# Swapping side chains on a nanobody against a bacterial aldose epimerase

The surface this nanobody covers on its target, a bacterial aldose epimerase, is a stretch of β-strands bordered by loops and the end of the chain. Charged side chains lie there among prolines and other nonpolar residues.

Target sequence: MSRVTITIASDRVSADVAVDDGGRLAQLTVDGVELLVDDASAPPTGWGAYPMVPWAGRIRHGRFSFDGVEYRLPINFDHHAIHGVGFVLPWDVDDGSGDHLDLRLDLPSDERWPFGGVATQRFRVDDLGLTTELTVLAGDRAFPVSFGWHPWFRKPERLDFRPTAMYRRHDGVAADDLVPPPPPPWDDCFVNHEPVGLRIDGVELELTSSCDHWVVYDERTYATCVEPQTGPPDAFNIAVRRLEPGASMSAWYRIAVEPPA

Starting nanobody: EVQLVESGGGVVQPGGSLRLSCAASGFTLSLYFMYWYRQAAGIERELIASITRSGRTFYVDSVKGRFTISRDNSENTMYLQMNSLRAEDTGLYYCARIFSSERVNDEESLYWGQGTLVTVSS

Predicted complex (target, then binder):
């Protein structure tokens, strides 16, 4: 069956949302220029801009402790549990129009994720760009949470990224210490409080987020990933954020585009 | 705290020139897309010029060739040089930055200064 997308658009900016493929952006188009890798043959980790929820990056061996209980998440990437559950599940449409779309996912209460809860995404476009907000809402159980976005941008001509620190890596997972950022190439998590600049096929972009953790993956010749997220990879073990029953946590991510010529 | 302060407005005759300034504090101006908007009485604010992070500039047709946007990163200040002014250029001029750091998920994402008045009349 062909991929089902819902398009939201302004005069200049068009976003194709693949709701059944993890509620991801399949493509973001600005003045006819496609910004994302949209490869139907790629695995779920390898295309579009997908939510990483309710954890971002690798949880070491899928293991963590919470409230005195040991948990094991399914191993799905190099001996670890990667990127949550949201990117491989269909999302329901709660609301939408020609320029915005609201999605909802009931998080599982099973071996994939034992705690339940709800995730929502809000997408909006105008001629200045795209804004998205990701919210996690706890039900009757507290749980650890981290989340973010994994955009597969087509290889930019320029990346202007000015992080202040980088998490040291061990076995593809963040270690509990920060170092000065080395020069690229990267597959690393950074602390960053400034906008990130990109240029793709002549289109200049400014990326901003409420998040201060950013993964940059630029080792591929065809793509660069710039991934704002609420905490480091392995956050359930090295930087736990607790969500209390009935509480919610939100973050936003914005892709601003240059004005028309 | 993010602030934008416009200055340099005034009364000028048709054909004259003015230079507007937008002083920024609380953020590094050169890292953001920056905008000039104007508002004539009874009309919505309209985009007239912008400058990108890399320094590319854009102008609407009504000001192209007459207005020049620039910035001085050492002063954290953006400028709008307005030449060959016309009566139609009369209005309140605002500088803006896209997205306030204090507002999550706000569709009115532009952060504005107070404006500076330009009056073109004989």
């Amino acid at each position: 069956m062909s991929r089902v997308t819902i398009t939201i658009a302004s005069d200049r900016v068009s976003a194709d949302v693949a709701v059944d493929d993890g509620g991801r952006l399949a493509q973001l188009t600005v003045d006819g220029v496609e910004l994302l890798v949209d490869d139907a043959s790629a695995p779920p980790t390898g295309w579009g801009a997908y939510p990483m929820v309710p954890w971002a990056g690798r949880i070491r061996h899928g293991r963590f402790s919470f409230d005195g209980v040991e948990y094991r998440l399914p191993i799905n990437f190099d001996h670890h549990a990667i990127h949550g559950v949201g990117f491989v599940l269909p999302w329901d449409v709660d609301d939408g129009s020609g320029d915005h779309l609201d999605l909802r996912l009931d998080l599982p209460s099973d071996e994939r994720w034992p705690f339940g809860g709800v995730a929502t995404q809000r997408f909006r476009v105008d001629d200045l760009g795209l804004t998205t907000e990701l919210t996690v809402l706890a039900g009757d159980r507290a749980f650890p949470v981290s989340f973010g976005w994994h955009p597969w941008f087509r290889k930019p001509e320029r990346l202007d990224f000015r992080p202040t620190a980088m998490y040291r890596r061990h076995d593809g997972v963040a270690a509990d210490d920060l170092v000065p950022p080395p020069p690229p190439p990267w597959d690393d998590c950074f602390v960053n409080h400034e906008p990130v600049g990109l240029r793709i096929d002549g289109v200049e972009l400014e990326l901003t987020s409420s998040c201060d953790h950013w993964v940059v993956y630029d080792e591929r010749t065809y793509a660069t990933c710039v991934e704002p997220q609420t905490g480091p990879p392995d956050a359930f073990n090295i930087a736990v954020r607790r969500l209390e029953p009935g509480a919610s946590m939100s973050a936003w991510y914005r892709i601003a585009v240059e004005p028309p010529a | 705290e993010v602030q934008l302060v416009e200055s340099g407005g005034g009364v000028v005759q048709p054909g004259g020139s003015l230079r507007l300034s937008c002083a920024a504090s609380g953020f590094t101006l050169s890292l953001y897309f920056m905008y000039w908007y104007r508002q004539a009485a009874g009309i919505e604010r309209e985009l007239i010029a912008s400058i990108t992070r890399s320094g590319r500039t854009f102008y609407v047709d009504s000001v192209k060739g007459r207005f020049t946007i620039s910035r001085d990163n050492s002063e954290n200040t953006m400028y709008l040089q307005m030449n060959s002014l016309r009566a139609e250029d009369t209005g309140l001029y605002y500088c803006a930055r896209i997205f306030s750091s204090e507002r999550v998920n706000d569709e009115e994402s532009l952060y504005w200064g107070q404006g500076t008045l330009v009056t073109v009349s004989s």

All structures and binding outcomes here come from computation, and none has been measured. Residues are numbered sequentially along each chain, without an antibody numbering scheme. Every swap is in the binder, and each variant is built on and compared with the best design so far.

## F33S

F33, in CDR1, lies against target E204, L205, E206, A256, V257 and E258, and its backbone hydrogen-bonds to E206. With serine here, the nanobody is predicted to bind worse. No reliable pose emerges, but serine is probably too small to fill the ring's place.

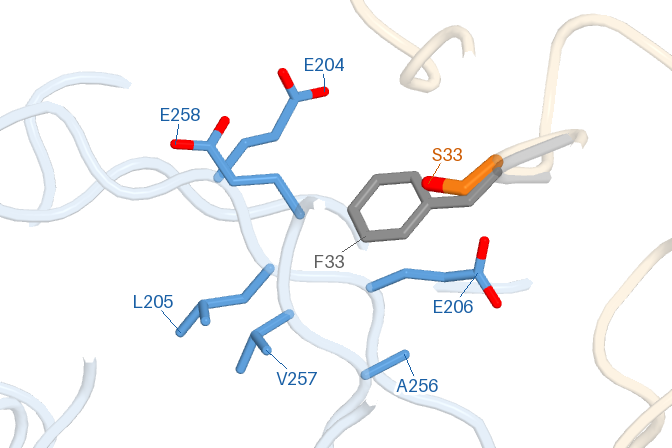
F33S beside target E204–E206 and A256–E258, with the old side chain gray, the new one orange and target residues blue. Each close-up shows one of several predicted models, with close polar atoms joined by dashes; the text follows the consensus of the predictions, so the two can differ.

## R53N and R103F

In CDR2, R53 forms a salt bridge with target D160, touches G197 and hydrogen-bonds to P195 and E204. R103, in CDR3, only grazes target W252. Swapping them for asparagine and phenylalanine is expected to reduce affinity. The pose is uncertain, and although the missing salt bridge is a plausible cause, the pair does not separate the two effects.

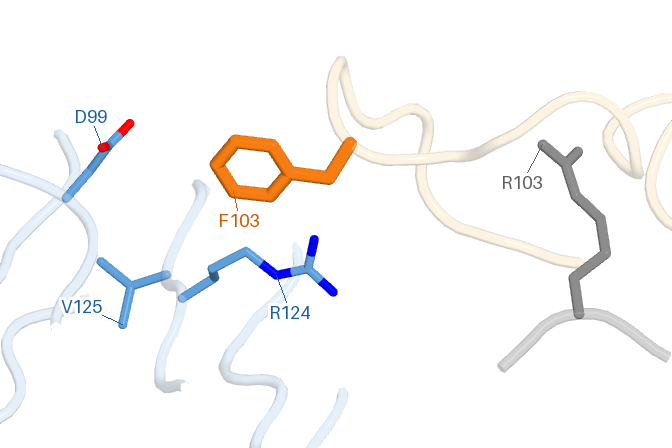
R103F with target D99, R124 and V125.

## R53L

Leucine now replaces R53, the partner of target D160, with no other change. The variant is predicted to bind worse and cannot be placed with confidence. Leucine offers neither charge nor side-chain hydrogen bonds, which suggests that arginine's polar tip matters.

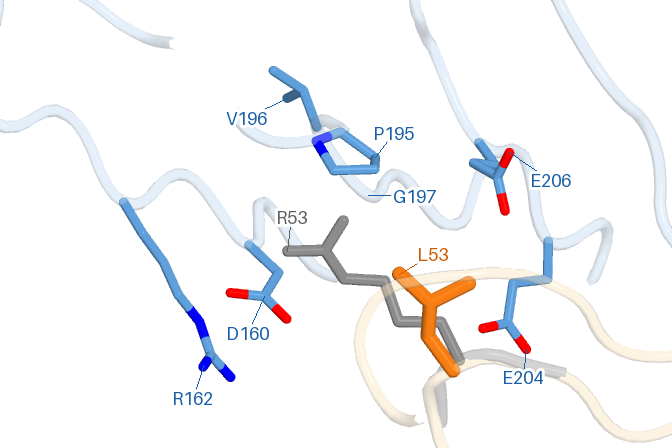
R53L with target D160, R162, P195–G197, E204 and E206.

## E102P

E102, in CDR3, has no lasting contact with the target. When it becomes proline, the modelled interface improves. P102 rests against target T131, E133 and W252. Proline may stiffen the loop, and it removes a negative charge that E133 could repel. This variant replaces the start as the best design so far.

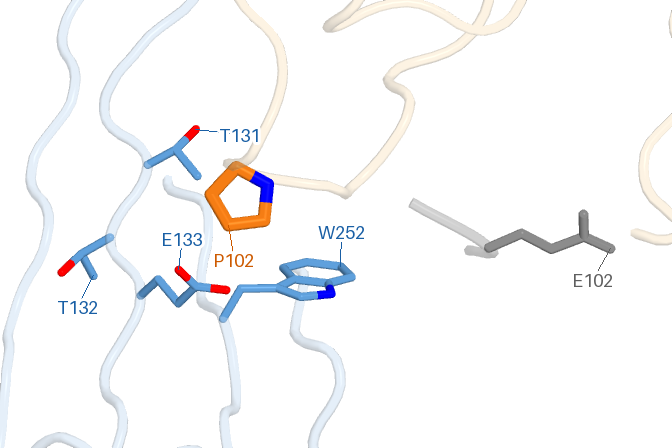
E102P with target T131–E133 and W252.

## F58K and R103F

F58, in CDR2, sits against target P259, P260 and A261, while R103 now brushes target R122 and E133. Lysine at 58 with phenylalanine at 103 is expected to enhance affinity, and both are carried forward.

K58 forms a salt bridge with target E258, hydrogen-bonds to the P259 backbone and touches A261. F103 settles against target R122, T131, T132, E133 and W252. Either the charge pairing or the broader packing could supply the gain. R103F also appeared in a variant that lost ground, so one paired result is a poor verdict on a single swap.

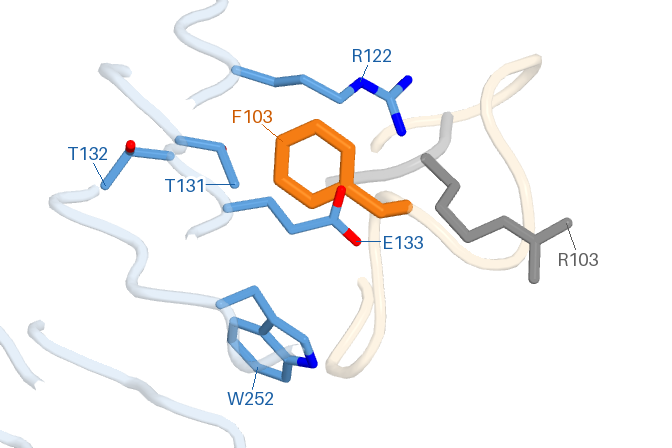
R103F with target R122, T131–E133 and W252.

## S54R and P102I

S54, in CDR2, hydrogen-bonds to target R199 and E204, and P102 touches target T131 and W252. With arginine and isoleucine in their places, predicted binding is far worse, and no dependable pose remains. Arginine may crowd the serine's site and repel R199, while isoleucine may loosen CDR3.

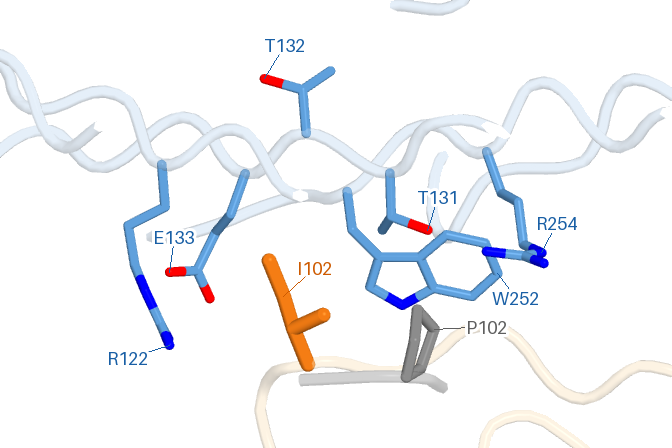
P102I with target R122, T131–E133, W252 and R254.

## L31S and I98P

L31, in CDR1, contacts target R162, E194 and P195, and I98, in CDR3, contacts target R254 and A256. On changing them to serine and proline, the modelled interface deteriorates sharply.

S31 keeps target P195 and hydrogen-bonds to E194, but P98 only skims target E206, and binder F103 loses target W252. One hydrogen bond apparently cannot repay the lost packing, and proline may also distort the base of CDR3.

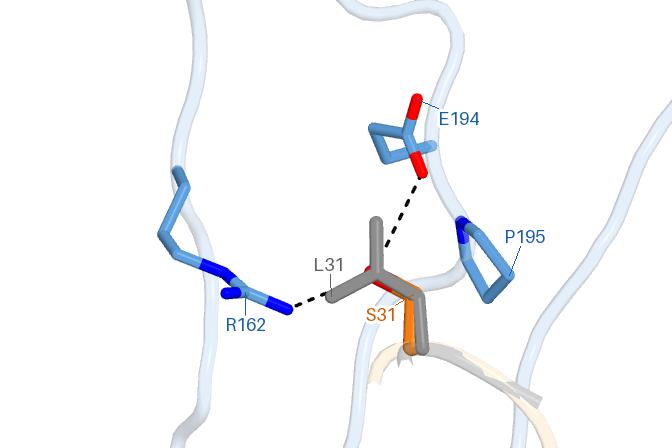
L31S with target R162, E194 and P195.

## Y32V and F33N

Y32 leans on target P195, and its CDR1 neighbour F33 covers target E204–E206, V257 and E258. Valine and asparagine here are expected to reduce affinity greatly. The new contacts are uncertain, but removing adjacent rings probably leaves a gap.

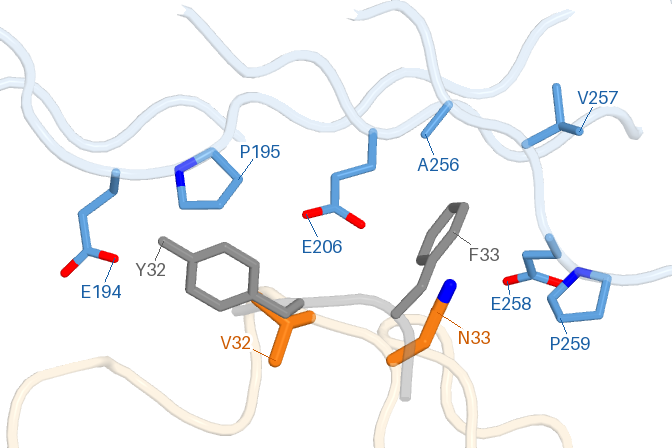
Y32V and F33N with target E194, P195, E206 and A256–P259.

## F99D

F99, in CDR3, makes only glancing contact with target R254. The aspartate variant is predicted to bind better and becomes the best design so far. D99 hydrogen-bonds to R254 through its own backbone. A negative side chain may also suit the vicinity of that arginine better than a little-used ring.

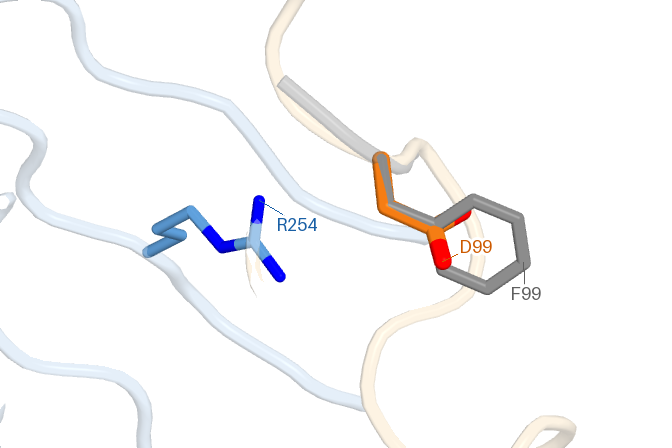
F99D with target R254.

## Y32F

Y32 now touches target P195 and E206, and phenylalanine removes just its hydroxyl. The modelled interface deteriorates. F32 retains P195 but loses E206, suggesting that the hydroxyl provides useful reach. A new contact between binder R53 and target G197 does not appear to compensate.

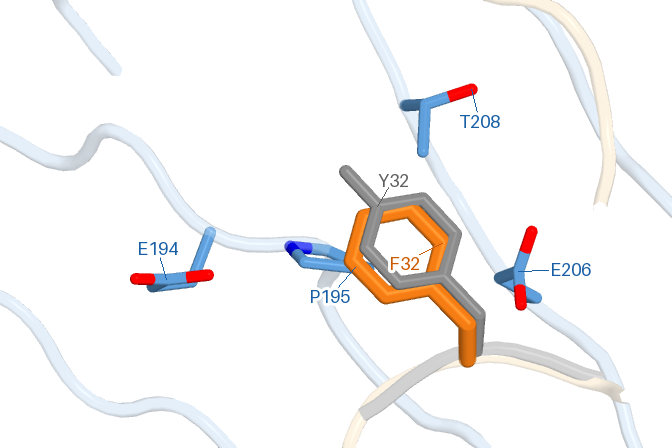
Y32F with target E194, P195, E206 and T208.

## F33Y and E107Y

Tyrosine replaces both F33, which lies over target E204–E206, V257 and E258, and E107, a CDR3 residue that just reaches target R124. The result is predicted to bind far worse, with no trustworthy pose. An added hydroxyl may not fit at 33, or losing the negative charge near R124 may be costly.

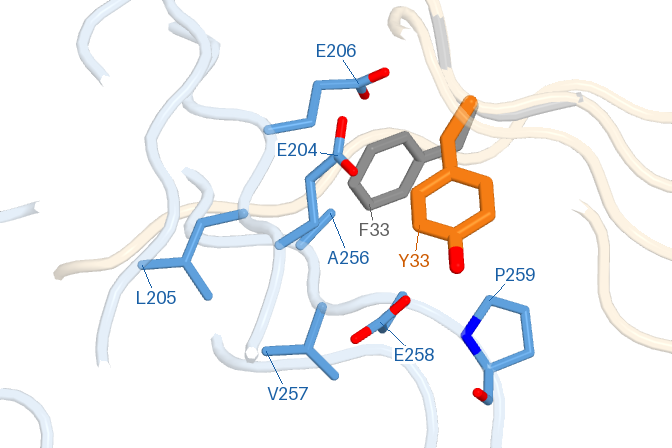
F33Y with target E204–E206 and A256–P259.

## F103Y

F103 nestles among target R122, R124, T131, T132, E133 and W252. Making it tyrosine is expected to reduce affinity. Y103 holds no stable target contact, perhaps because the site cannot accommodate the hydroxyl or satisfy its hydrogen bonding. The group that seems useful at 32 thus seems unwelcome here.

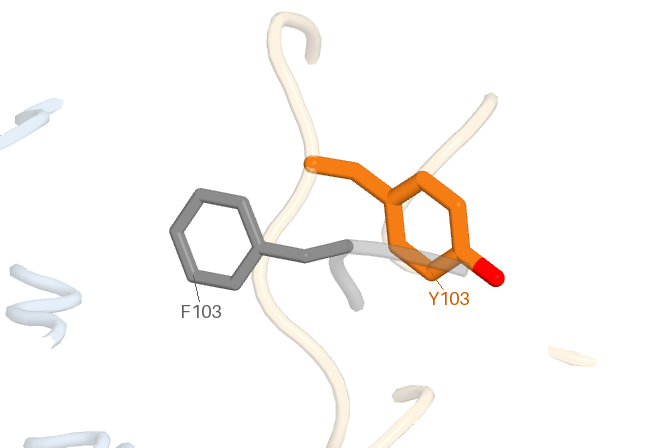
Close-up of F103Y.

## T52K and P102W

T52, in CDR2, touches and hydrogen-bonds to target E204, while P102 meets target T131, W252 and R254. With lysine and tryptophan, the nanobody is predicted to bind far worse, and its placement is unresolved. Lysine could in principle pair with E204, but either new side chain may be too large.

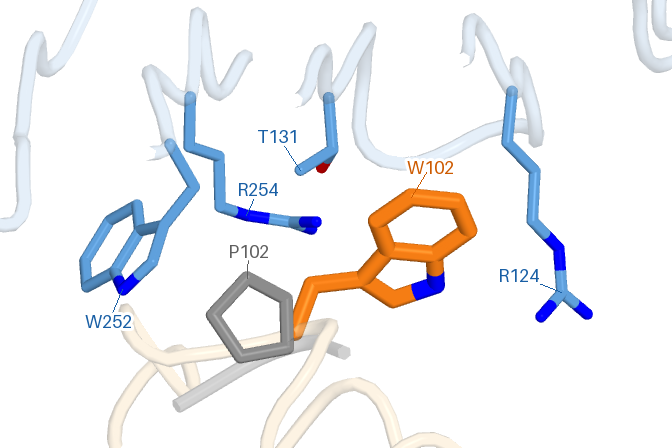
P102W with target R124, T131, W252 and R254.

## S109F

S109, in CDR3, hydrogen-bonds to target D126 and, through its backbone, to R254. With phenylalanine the modelled interface improves, and the swap is kept. F109 lies against target R124 and T131.

Contacts also shift elsewhere. Binder F33, Y35 and I98 gain target A256, L128 and W252 respectively, while binder L31, I98 and L110 lose target P195, A256 and L128. The new packing probably outweighs the serine's hydrogen bonds, which water can replace.

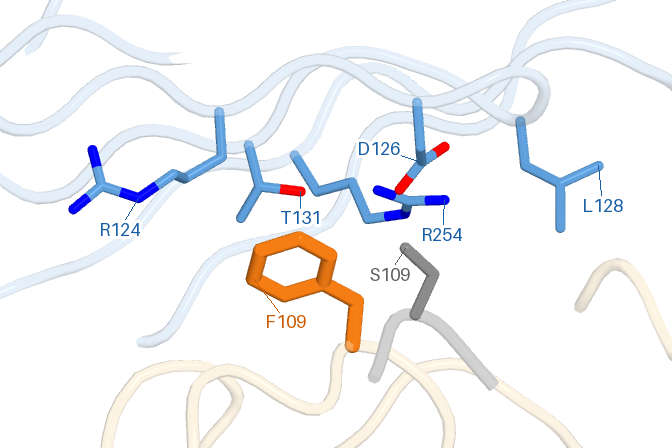
S109F with target R124, D126, L128, T131 and R254.

## S101R and F103W

S101, in CDR3, lightly touches target W252, and F103 fills the site formed by target R122, R124, T131–E133 and W252. Arginine and tryptophan together are expected to reduce affinity greatly.

R101 still only grazes W252, and W103 keeps just R122 and E133. Among other shifts, binder F109 loses target T131. The larger ring probably sits poorly, though the arginine may share the blame.

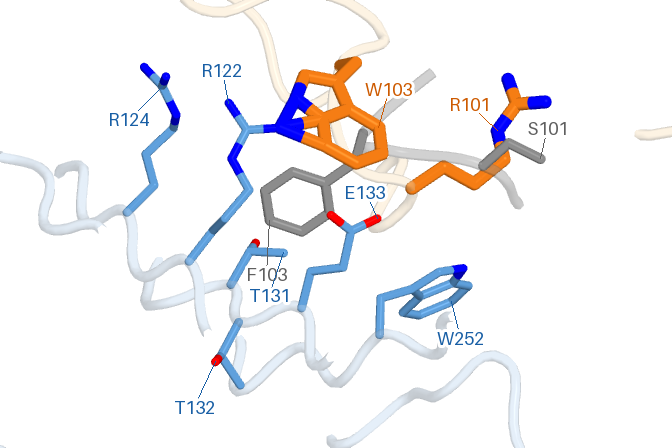
S101R and F103W with target R122, R124, T131–E133 and W252.

## P102I

P102, now resting on target W252, becomes isoleucine with no accompanying swap. The modelled interface deteriorates severely. I102 touches target T131 instead. Despite some new contacts elsewhere, binder F33 and Y35 lose target A256 and L128, and binder R56 loses a salt bridge with target E204. Such distant changes suggest that proline holds a loop shape that helps seat the whole nanobody.

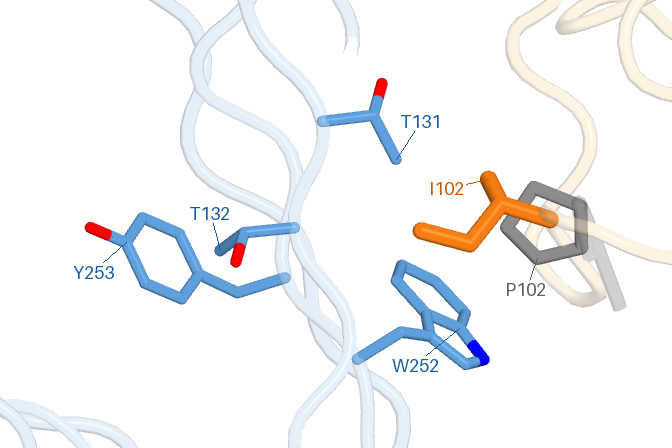
P102I with target T131, T132, W252 and Y253.

## The best design overall

The S109F variant, which also carries F58K, F99D, E102P and R103F, ranks highest and is predicted to bind far better than the start. Its interface is modelled with confidence.

Its sequence: EVQLVESGGGVVQPGGSLRLSCAASGFTLSLYFMYWYRQAAGIERELIASITRSGRTKYVDSVKGRFTISRDNSENTMYLQMNSLRAEDTGLYYCARIDSSPFVNDEEFLYWGQGTLVTVSS

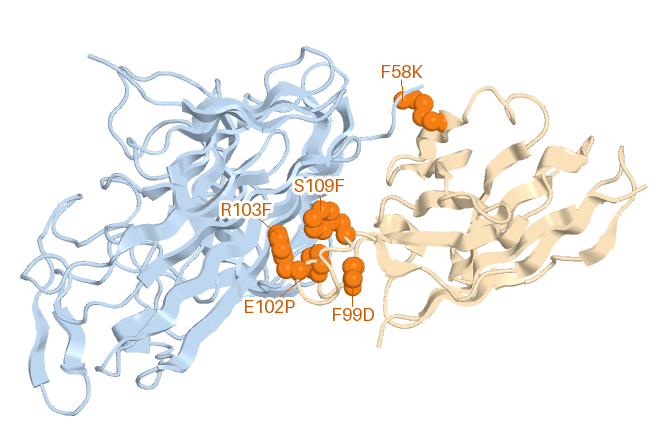
The whole complex, with the target pale blue, the binder pale orange and side chains that differ from the start as orange spheres.

## What this target wants from a binder

The predictions favor well-fitted rings against the target's strands. Binder F33 covers target E204–E206 and A256–E258, while binder P102, F103 and F109 cover the patch around target R124, T131 and W252. Tyrosine is preferred to phenylalanine at 32, and the reverse holds at 103.

Around these rings, the models favor complementary charges and short hydrogen-bonding side chains: arginine at 53 for target D160, aspartate at 99 near target R254, and threonine at 52 and serine at 54 for target E204. Lysine at 58 pairs with target E258 and glutamate at 107 with target R122 and R124, while L31 and I98 of the binder add nonpolar packing. Support for positions 31, 52, 54, 58, 98 and 107 comes only from modelled contacts and paired swaps.

The predictions argue against shrinking the side chain at 33, removing the charge at 53 or replacing the proline at 102. With less certainty, they also disfavor tryptophan at 103, proline at 98 and long, positive side chains at 52 and 54.